Researcher: The site on acylphosphatase-1 mixes positively charged side chains with aromatic rings and exposed loop backbone. A binder has to cover the greasy parts without leaving polar groups cut off from water and unpaired. Our candidate is a helical minibinder of 75 residues.

Target sequence: MAEGDTLVSVDYEIFGKVQGVFFRKYTQAEGKKLGLVGWVQNTDRGTVQGQLQGPVSKVRFMQQWLETRGSPKSHIDRANFNNEKVIANLDYSDFQIVK

Starting binder: MTERDKEELRKEIVKLPEEDAEDLLYLLNYGNVQDVEEQLEAFLEFAREHGGDPKHVAIARRLLKRIFELKRKEQ

Computed backbone of the complex, before any changes:
Amino acid sequence: MAEGDTLVSVDYEIFGKVQGVFFRKYTQAEGKKLGLVGWVQNTDRGTVQGQLQGPVSKVRFMQQWLETRGSPKSHIDRANFNNEKVIANLDYSDFQIVK
Amino acid sequence: MTERDKEELRKEIVKLPEEDAEDLLYLLNYGNVQDVEEQLEAFLEFAREHGGDPKHVAIARRLLKRIFELKRKEQ
Repeated sequence: MAEGDTLVSVDYEIFGKVQGVFFRKYTQAEGKKLGLVGWVQNTDRGTVQGQLQGPVSKVRFMQQWLETRGSPKSHIDRANFNNEKVIANLDYSDFQIVK
Repeated sequence: MTERDKEELRKEIVKLPEEDAEDLLYLLNYGNVQDVEEQLEAFLEFAREHGGDPKHVAIARRLLKRIFELKRKEQ
């Protein structure tokens, strides 16, 4: 299986000034632009969390974006990524903001 | 800005998509009007870059105009 065909799933949580700055809106837009599926959610802890699924090269690009850019007025202190695994099929059809 | 003014703004903000309204309401309640203005400008910039519902764009523009007017009354 070629590298570009490999699908991965990874969970994330982003810390910093990431609520009240449209972080979820921008994350959804970037994920869709990259052809990824998954979800993004604000937490009670003041962080943003979710899941990314798609071709590994695009997931890596999205991880970099989440770690270093985010929405224009956000400030990212750190990003945690967990539970990365190779998957056979995508679990979602879109990239959704979850309540 | 008075609590009456904030309530006026809230009534317009809730007409935006739920997630966007949530972010703006947070700022209105716990931040300041400058933060709300900056995020409304970011909302409009997002709509320019990615496309946006004209109804929601109009709401955001009305909110900015109203905030400008309220700030002038305080001077």

Modeller: The structures and the changes in binding are all computed, and none is a measurement. Each round alters the incumbent, the best binder so far, and is compared with it.

Researcher: What does Glu19Ser + Glu22Tyr do, in the binder's second helix?

Modeller: It comes out behind in the prediction. In the incumbent, Glu19 makes a backbone hydrogen bond with target Arg24 and rests against it and target Ile97, while Glu22 forms a salt bridge with that arginine. The variant cannot be placed reliably, so its contacts are unknown, but removing two acids beside a positive charge is a plausible cost.

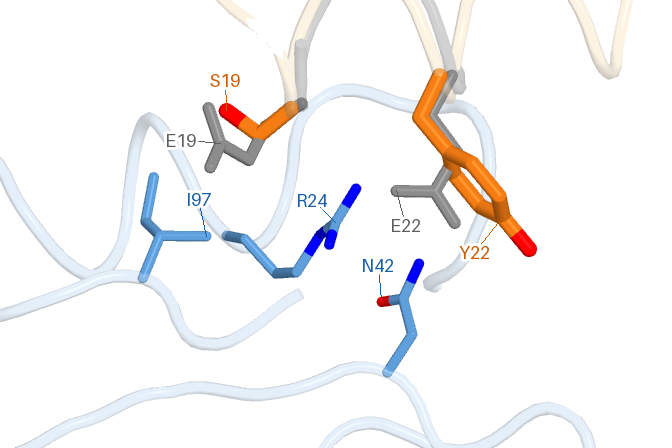
Glu19Ser + Glu22Tyr near target Arg24, Asn42 and Ile97, with old side chains gray, new ones orange and target residues blue. Dashes in these pictures mark polar contacts in a single prediction; the text follows the consensus of the predictions, so the two can differ.

Researcher: And Gln39Val + Phe46Met, in the third helix?

Modeller: That pair falls behind in the prediction. Gln39 lies against target Phe22 and Lys73, and Phe46 covers target Lys25, Tyr26 and Ala29. No dependable arrangement emerges for the variant. Flexible methionine may replace a flat ring poorly, though either substitution could be responsible.

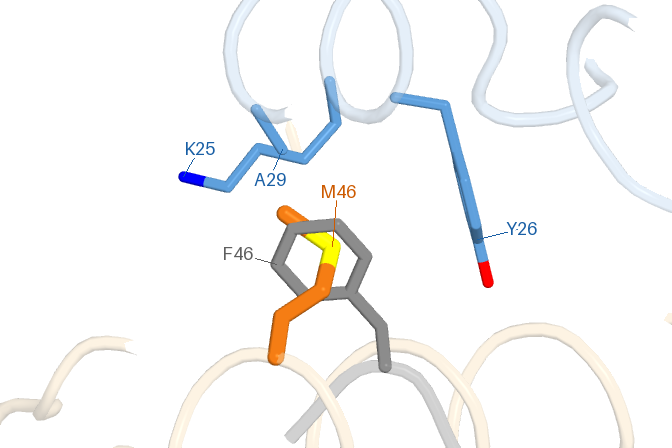
Phe46Met beside target Lys25, Tyr26 and Ala29.

Researcher: What about Glu22Val + Phe46Trp?

Modeller: The prediction puts it behind, with its position on the target uncertain. Valine cannot keep the salt bridge to target Arg24, so the result does not tell us whether a larger ring at binder position 46 is acceptable.

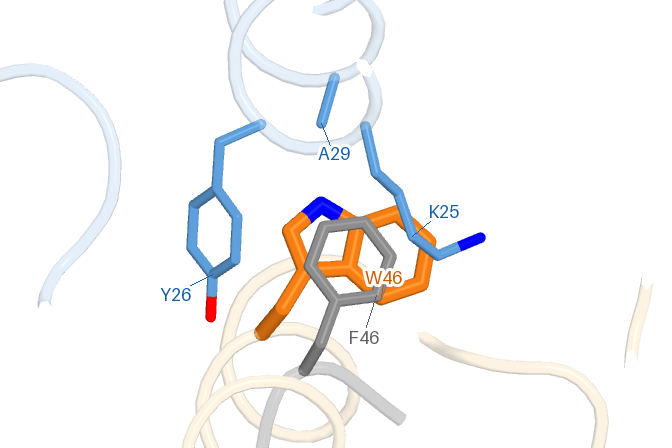
Phe46Trp beside target Lys25, Tyr26 and Ala29.

Researcher: How does Glu18Asp + Asp23Thr fare?

Modeller: It comes out behind, without a trustworthy predicted complex. Glu18 ordinarily pairs with target Lys99. Asp23 nestles against target Gly20 and Phe22, hydrogen bonds to the latter's backbone and pairs with target Arg24. Shortening one acid and removing the other could disturb both places.

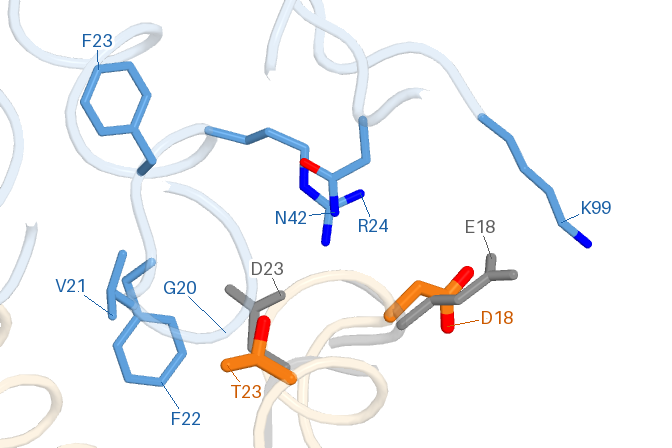
Glu18Asp + Asp23Thr, overlaid on the incumbent's pose, near target Gly20, Phe22, Arg24 and Lys99.

Researcher: And Asp23Leu alone?

Modeller: Behind in the prediction, and not convincingly docked. Leucine is branched like aspartate, but its side chain offers neither a charge for target Arg24 nor an acceptor for the loop backbone. That suggests this position needs polar chemistry as well as shape.

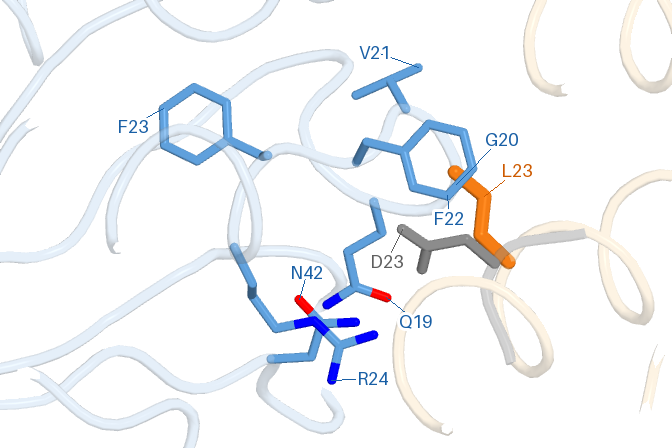
Asp23Leu, overlaid on the incumbent's pose, near target Gly20, Phe22 and Arg24.

Researcher: What happens with Glu22Asp + Phe46Ala?

Modeller: The incumbent stays ahead in the prediction, and the variant's contacts are unresolved. Alanine removes the ring that covers the target's helix, while aspartate shortens the reach toward target Arg24. Both might contribute.

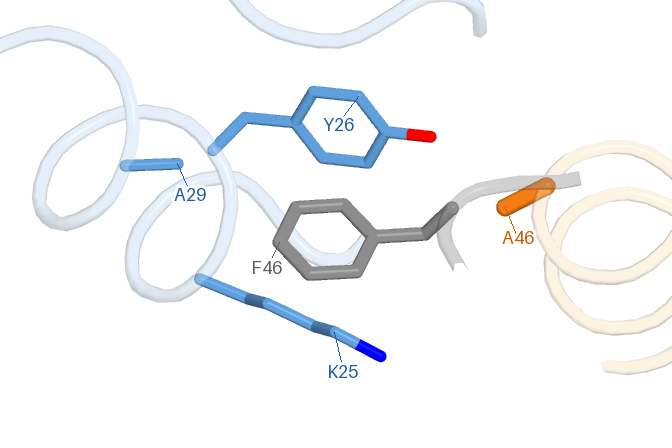
Phe46Ala beside target Lys25, Tyr26 and Ala29.

Researcher: And Glu22Tyr + His50Trp?

Modeller: This also lands behind in the prediction. His50, in the third helix, only grazes target Ala29, and there is no reliable placement to show whether tryptophan reaches further. Losing the charge of Glu22 could be enough to explain the outcome.

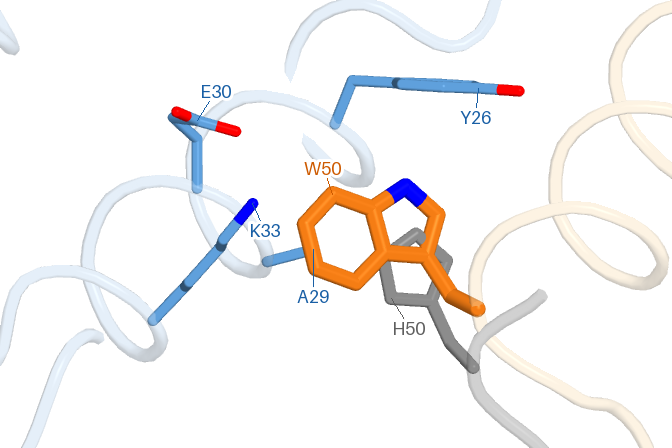
His50Trp near target Tyr26, Ala29, Glu30 and Lys33.

Researcher: What does Glu22Asp do by itself?

Modeller: It comes out behind in the prediction, with no settled binding geometry. The charge survives, but the side chain is one carbon shorter. I infer that reach matters for the salt bridge to target Arg24.

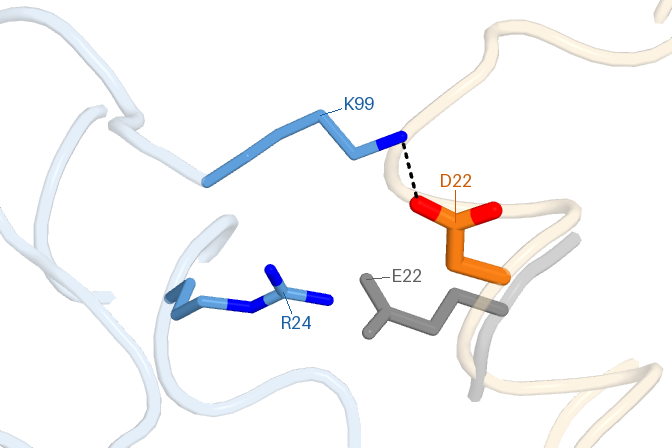
Glu22Asp near target Arg24 and Lys99.

Researcher: How about Glu19Asp + Asp35Glu?

Modeller: It comes out ahead in the prediction and becomes the incumbent. Asp19 keeps the backbone hydrogen bond and the contact with target Ile97, and adds salt bridges to target Arg24 and Lys99. In the third helix, Asp35 has no steady partner, whereas the longer Glu35 reaches target Lys17. Binder Glu22 also gains target Lys99, and binder Leu27 meets target Gly20. The acids seem better matched to the spacing of the target's charges, but neither substitution can take the credit alone.

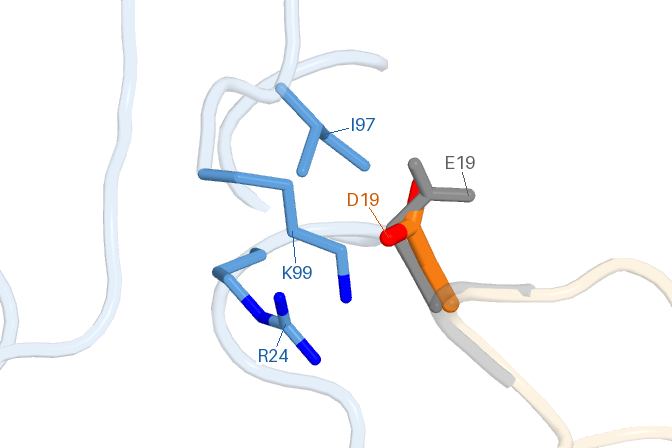
Glu19Asp beside target Arg24, Ile97 and Lys99.

Researcher: On that background, what of Asp23Ala + Leu27Ala?

Modeller: It drops far behind in the prediction and has no credible docked position. The alanines remove Asp23's carboxylate and most of the side chain with which Leu27 meets target Gly20, probably undoing the fit around that loop.

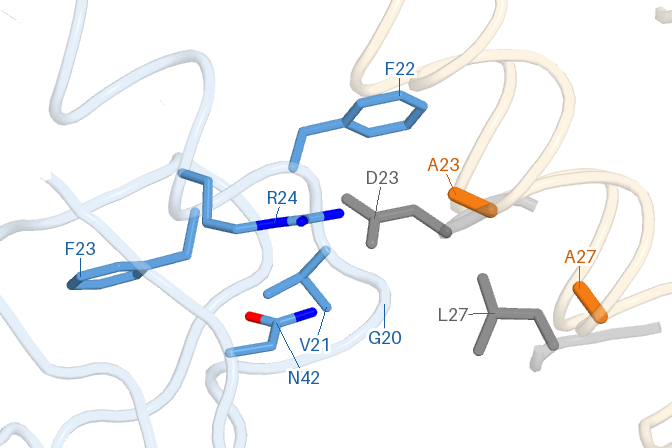
Asp23Ala + Leu27Ala near target Gly20, Val21, Phe22 and Arg24.

Researcher: And Gln39Gly?

Modeller: It comes out about level in the prediction, so the incumbent stays. Gln39 touches target Val21, Phe22 and Lys73, while glycine only brushes that phenylalanine. Binder Ala42 now rests on the same ring, which may compensate. A side chain can evidently sit in the interface and still be dispensable.

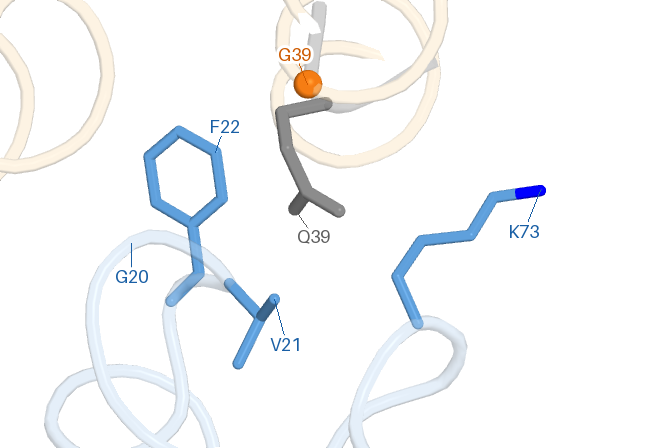
Gln39Gly near target Gly20, Val21, Phe22 and Lys73.

Researcher: What does Asp19Tyr + Phe46Gln give?

Modeller: A variant far behind in the prediction, whose placement is doubtful. Tyrosine cannot reproduce Asp19's salt bridges to target Arg24 and Lys99, and glutamine puts a polar amide where a ring covers the target's helix. Their shares cannot be separated.

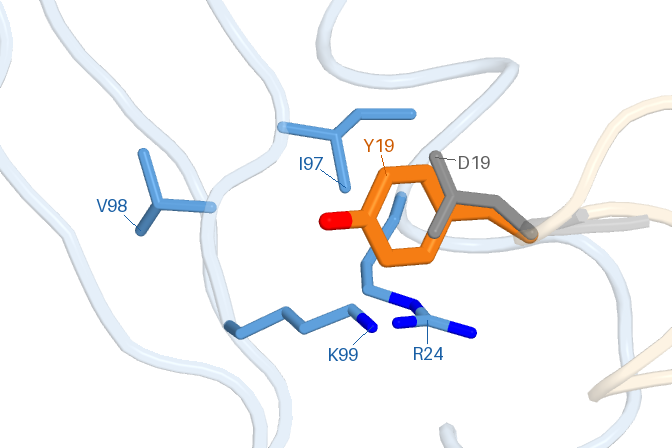
Asp19Tyr near target Arg24, Ile97, Val98 and Lys99.

Researcher: And Asn29Lys + Leu70Ile, in the second and fourth helices?

Modeller: The pair comes out far ahead in the prediction, and both are carried forward. Neither position has a lasting contact with the target before or after, so the contacts do not explain this. An effect on the binder's own fold is only a guess.

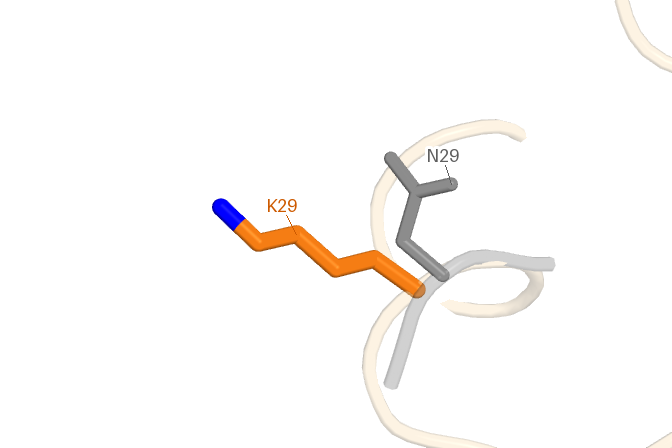
Asn29Lys, with no target residue near enough to be drawn.

Researcher: How does Ala42Leu + Phe43His compare?

Modeller: It is far behind in the prediction. In the third helix, Ala42 makes a backbone hydrogen bond with target Tyr26; leucine instead leans on target Pro72 and Lys73, and binder Glu38 pairs with that lysine. His43 touches target Phe22 as Phe43 does, but is more polar. That polarity or leucine's bulk may outweigh the new contacts.

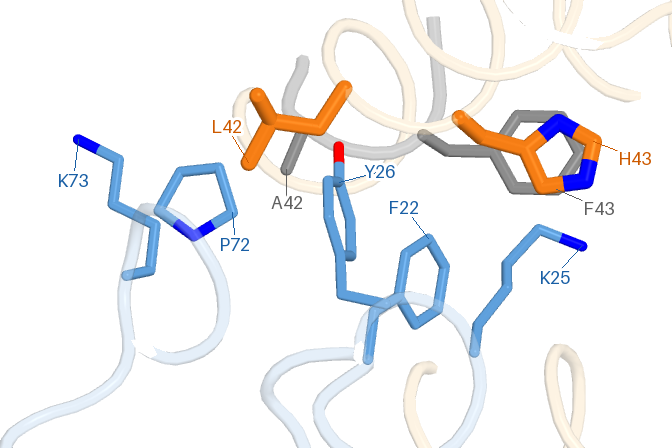
Ala42Leu + Phe43His near target Phe22, Lys25, Tyr26, Pro72 and Lys73.

Researcher: What about Asp23His + Phe46Val?

Modeller: The prediction leaves it far behind, with no clear bound arrangement. Histidine is larger than aspartate and lacks its negative charge for target Arg24, while valine probably cannot span the surface that Phe46 covers.

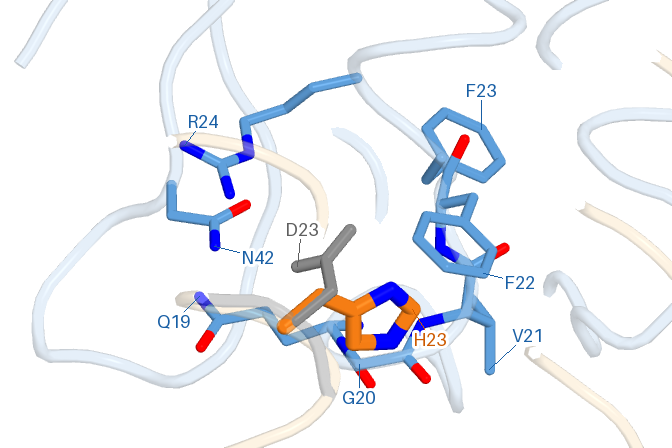
Asp23His, overlaid on the incumbent's pose, near target Gly20, Phe22 and Arg24.

Researcher: And Asp19Ile + Gln39Trp?

Modeller: It comes out far behind in the prediction. Ile19 touches target Ile97 and Lys99 but loses aspartate's bonds to target Arg24. Trp39 lies on target Gly20 and Phe22, giving up target Val21 and Lys73. Binder Glu38, Glu45 and Phe46 gain target Lys17, Pro72 and Phe22 respectively, while binder Asp20, Glu22 and Asp23 lose contacts with target Lys25, Arg24 and Gly20. The interface appears to shift toward the third helix at the acidic cluster's expense.

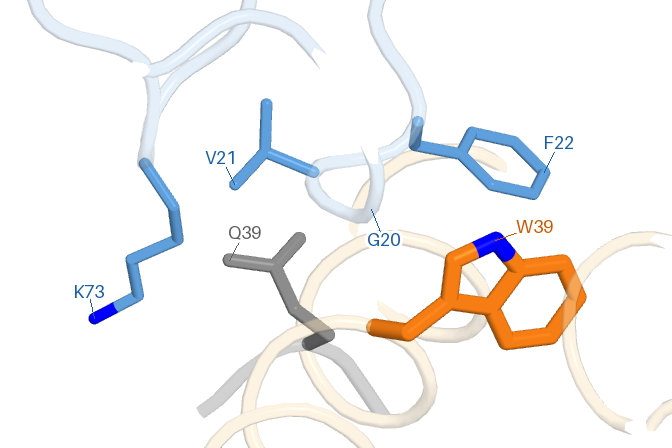
Gln39Trp near target Gly20, Val21, Phe22 and Lys73.

Researcher: What does Ala42Val do?

Modeller: It moves far ahead in the prediction and becomes the incumbent. In place of alanine's backbone hydrogen bond, valine fits against target Phe22, Tyr26 and Pro72, and binder Asp23 gains a hydrogen bond to the backbone of target Gly20. Here the credit belongs to one substitution, probably because a compact, branched side chain fills a hydrophobic hollow.

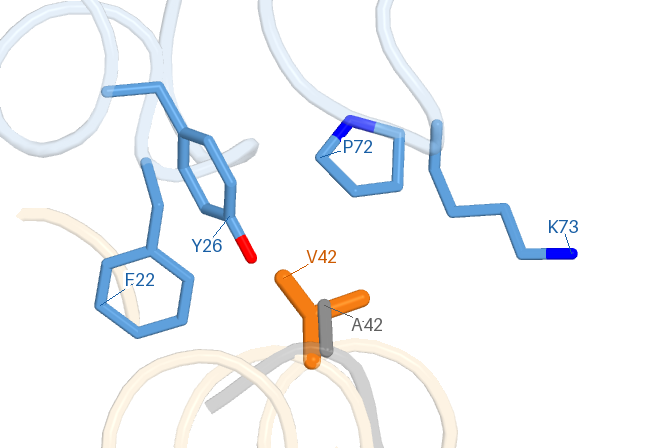
Ala42Val among target Phe22, Tyr26, Pro72 and Lys73.

Researcher: And Gln39Phe + Phe46Tyr?

Modeller: That falls far behind in the prediction. Phe39 keeps target Phe22 but trades target Val21 for Gly20, and Tyr46 trades target Ala29 for Phe22. Binder Asp23 loses both hydrogen bonds to the loop backbone, and binder Asp20 no longer rests on target Lys25. The added bulk may push the second helix out of position.

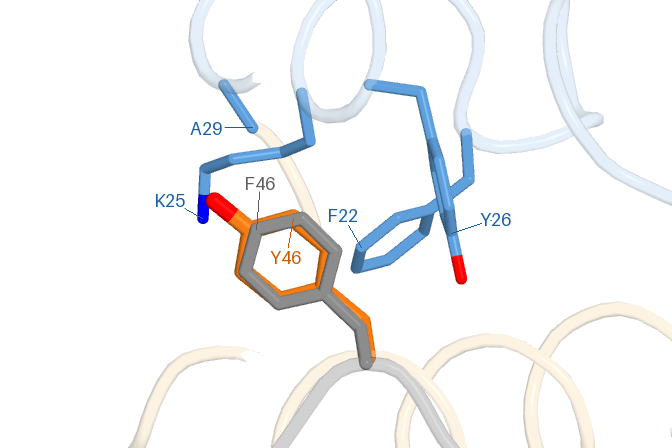
Phe46Tyr beside target Phe22, Lys25, Tyr26 and Ala29.

Researcher: Which design is best overall?

Modeller: The one carrying Glu19Asp + Asn29Lys + Asp35Glu + Ala42Val + Leu70Ile. It comes out far ahead of the start in the prediction, with a confidently modelled interface.

Its sequence: MTERDKEELRKEIVKLPEDDAEDLLYLLKYGNVQEVEEQLEVFLEFAREHGGDPKHVAIARRLLKRIFEIKRKEQ

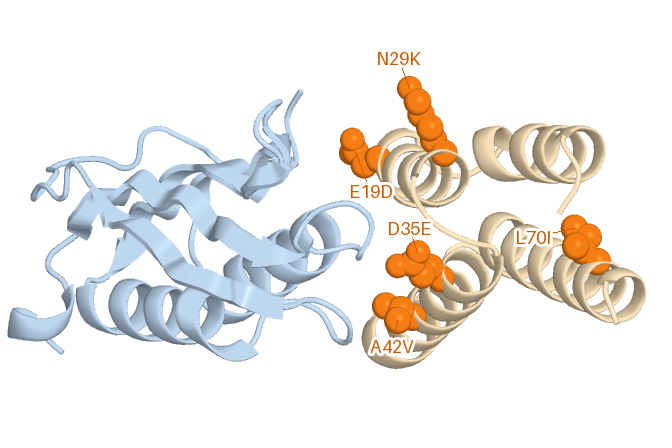
The whole final complex, with the target pale blue, the binder pale orange and side chains that differ from the start as orange spheres.

Researcher: So what does this target want from a binder?

Modeller: The predictions favor acids of the right length beside a closely fitted hydrophobic patch. On the binder, Asp19, Glu22 and Asp23 surround target Arg24, with Asp23 also bonding to the loop backbone. Binder Glu18, Asp20 and Glu35 pair with target Lys99, Lys25 and Lys17. Single substitutions support Glu22 and Asp23 most directly.

For the patch, they favor compact valine at binder position 42 and retain Phe43 and Phe46, together covering target Phe22, Tyr26 and their neighbors, although those two rings are only ever replaced alongside another residue. Binder Lys29 and Ile70 are favored as a pair for unexplained reasons. The predictions argue against removing the acids around target Arg24, shortening binder Glu22, or, judging from paired substitutions, putting a large ring at binder position 39, where even glycine is tolerated.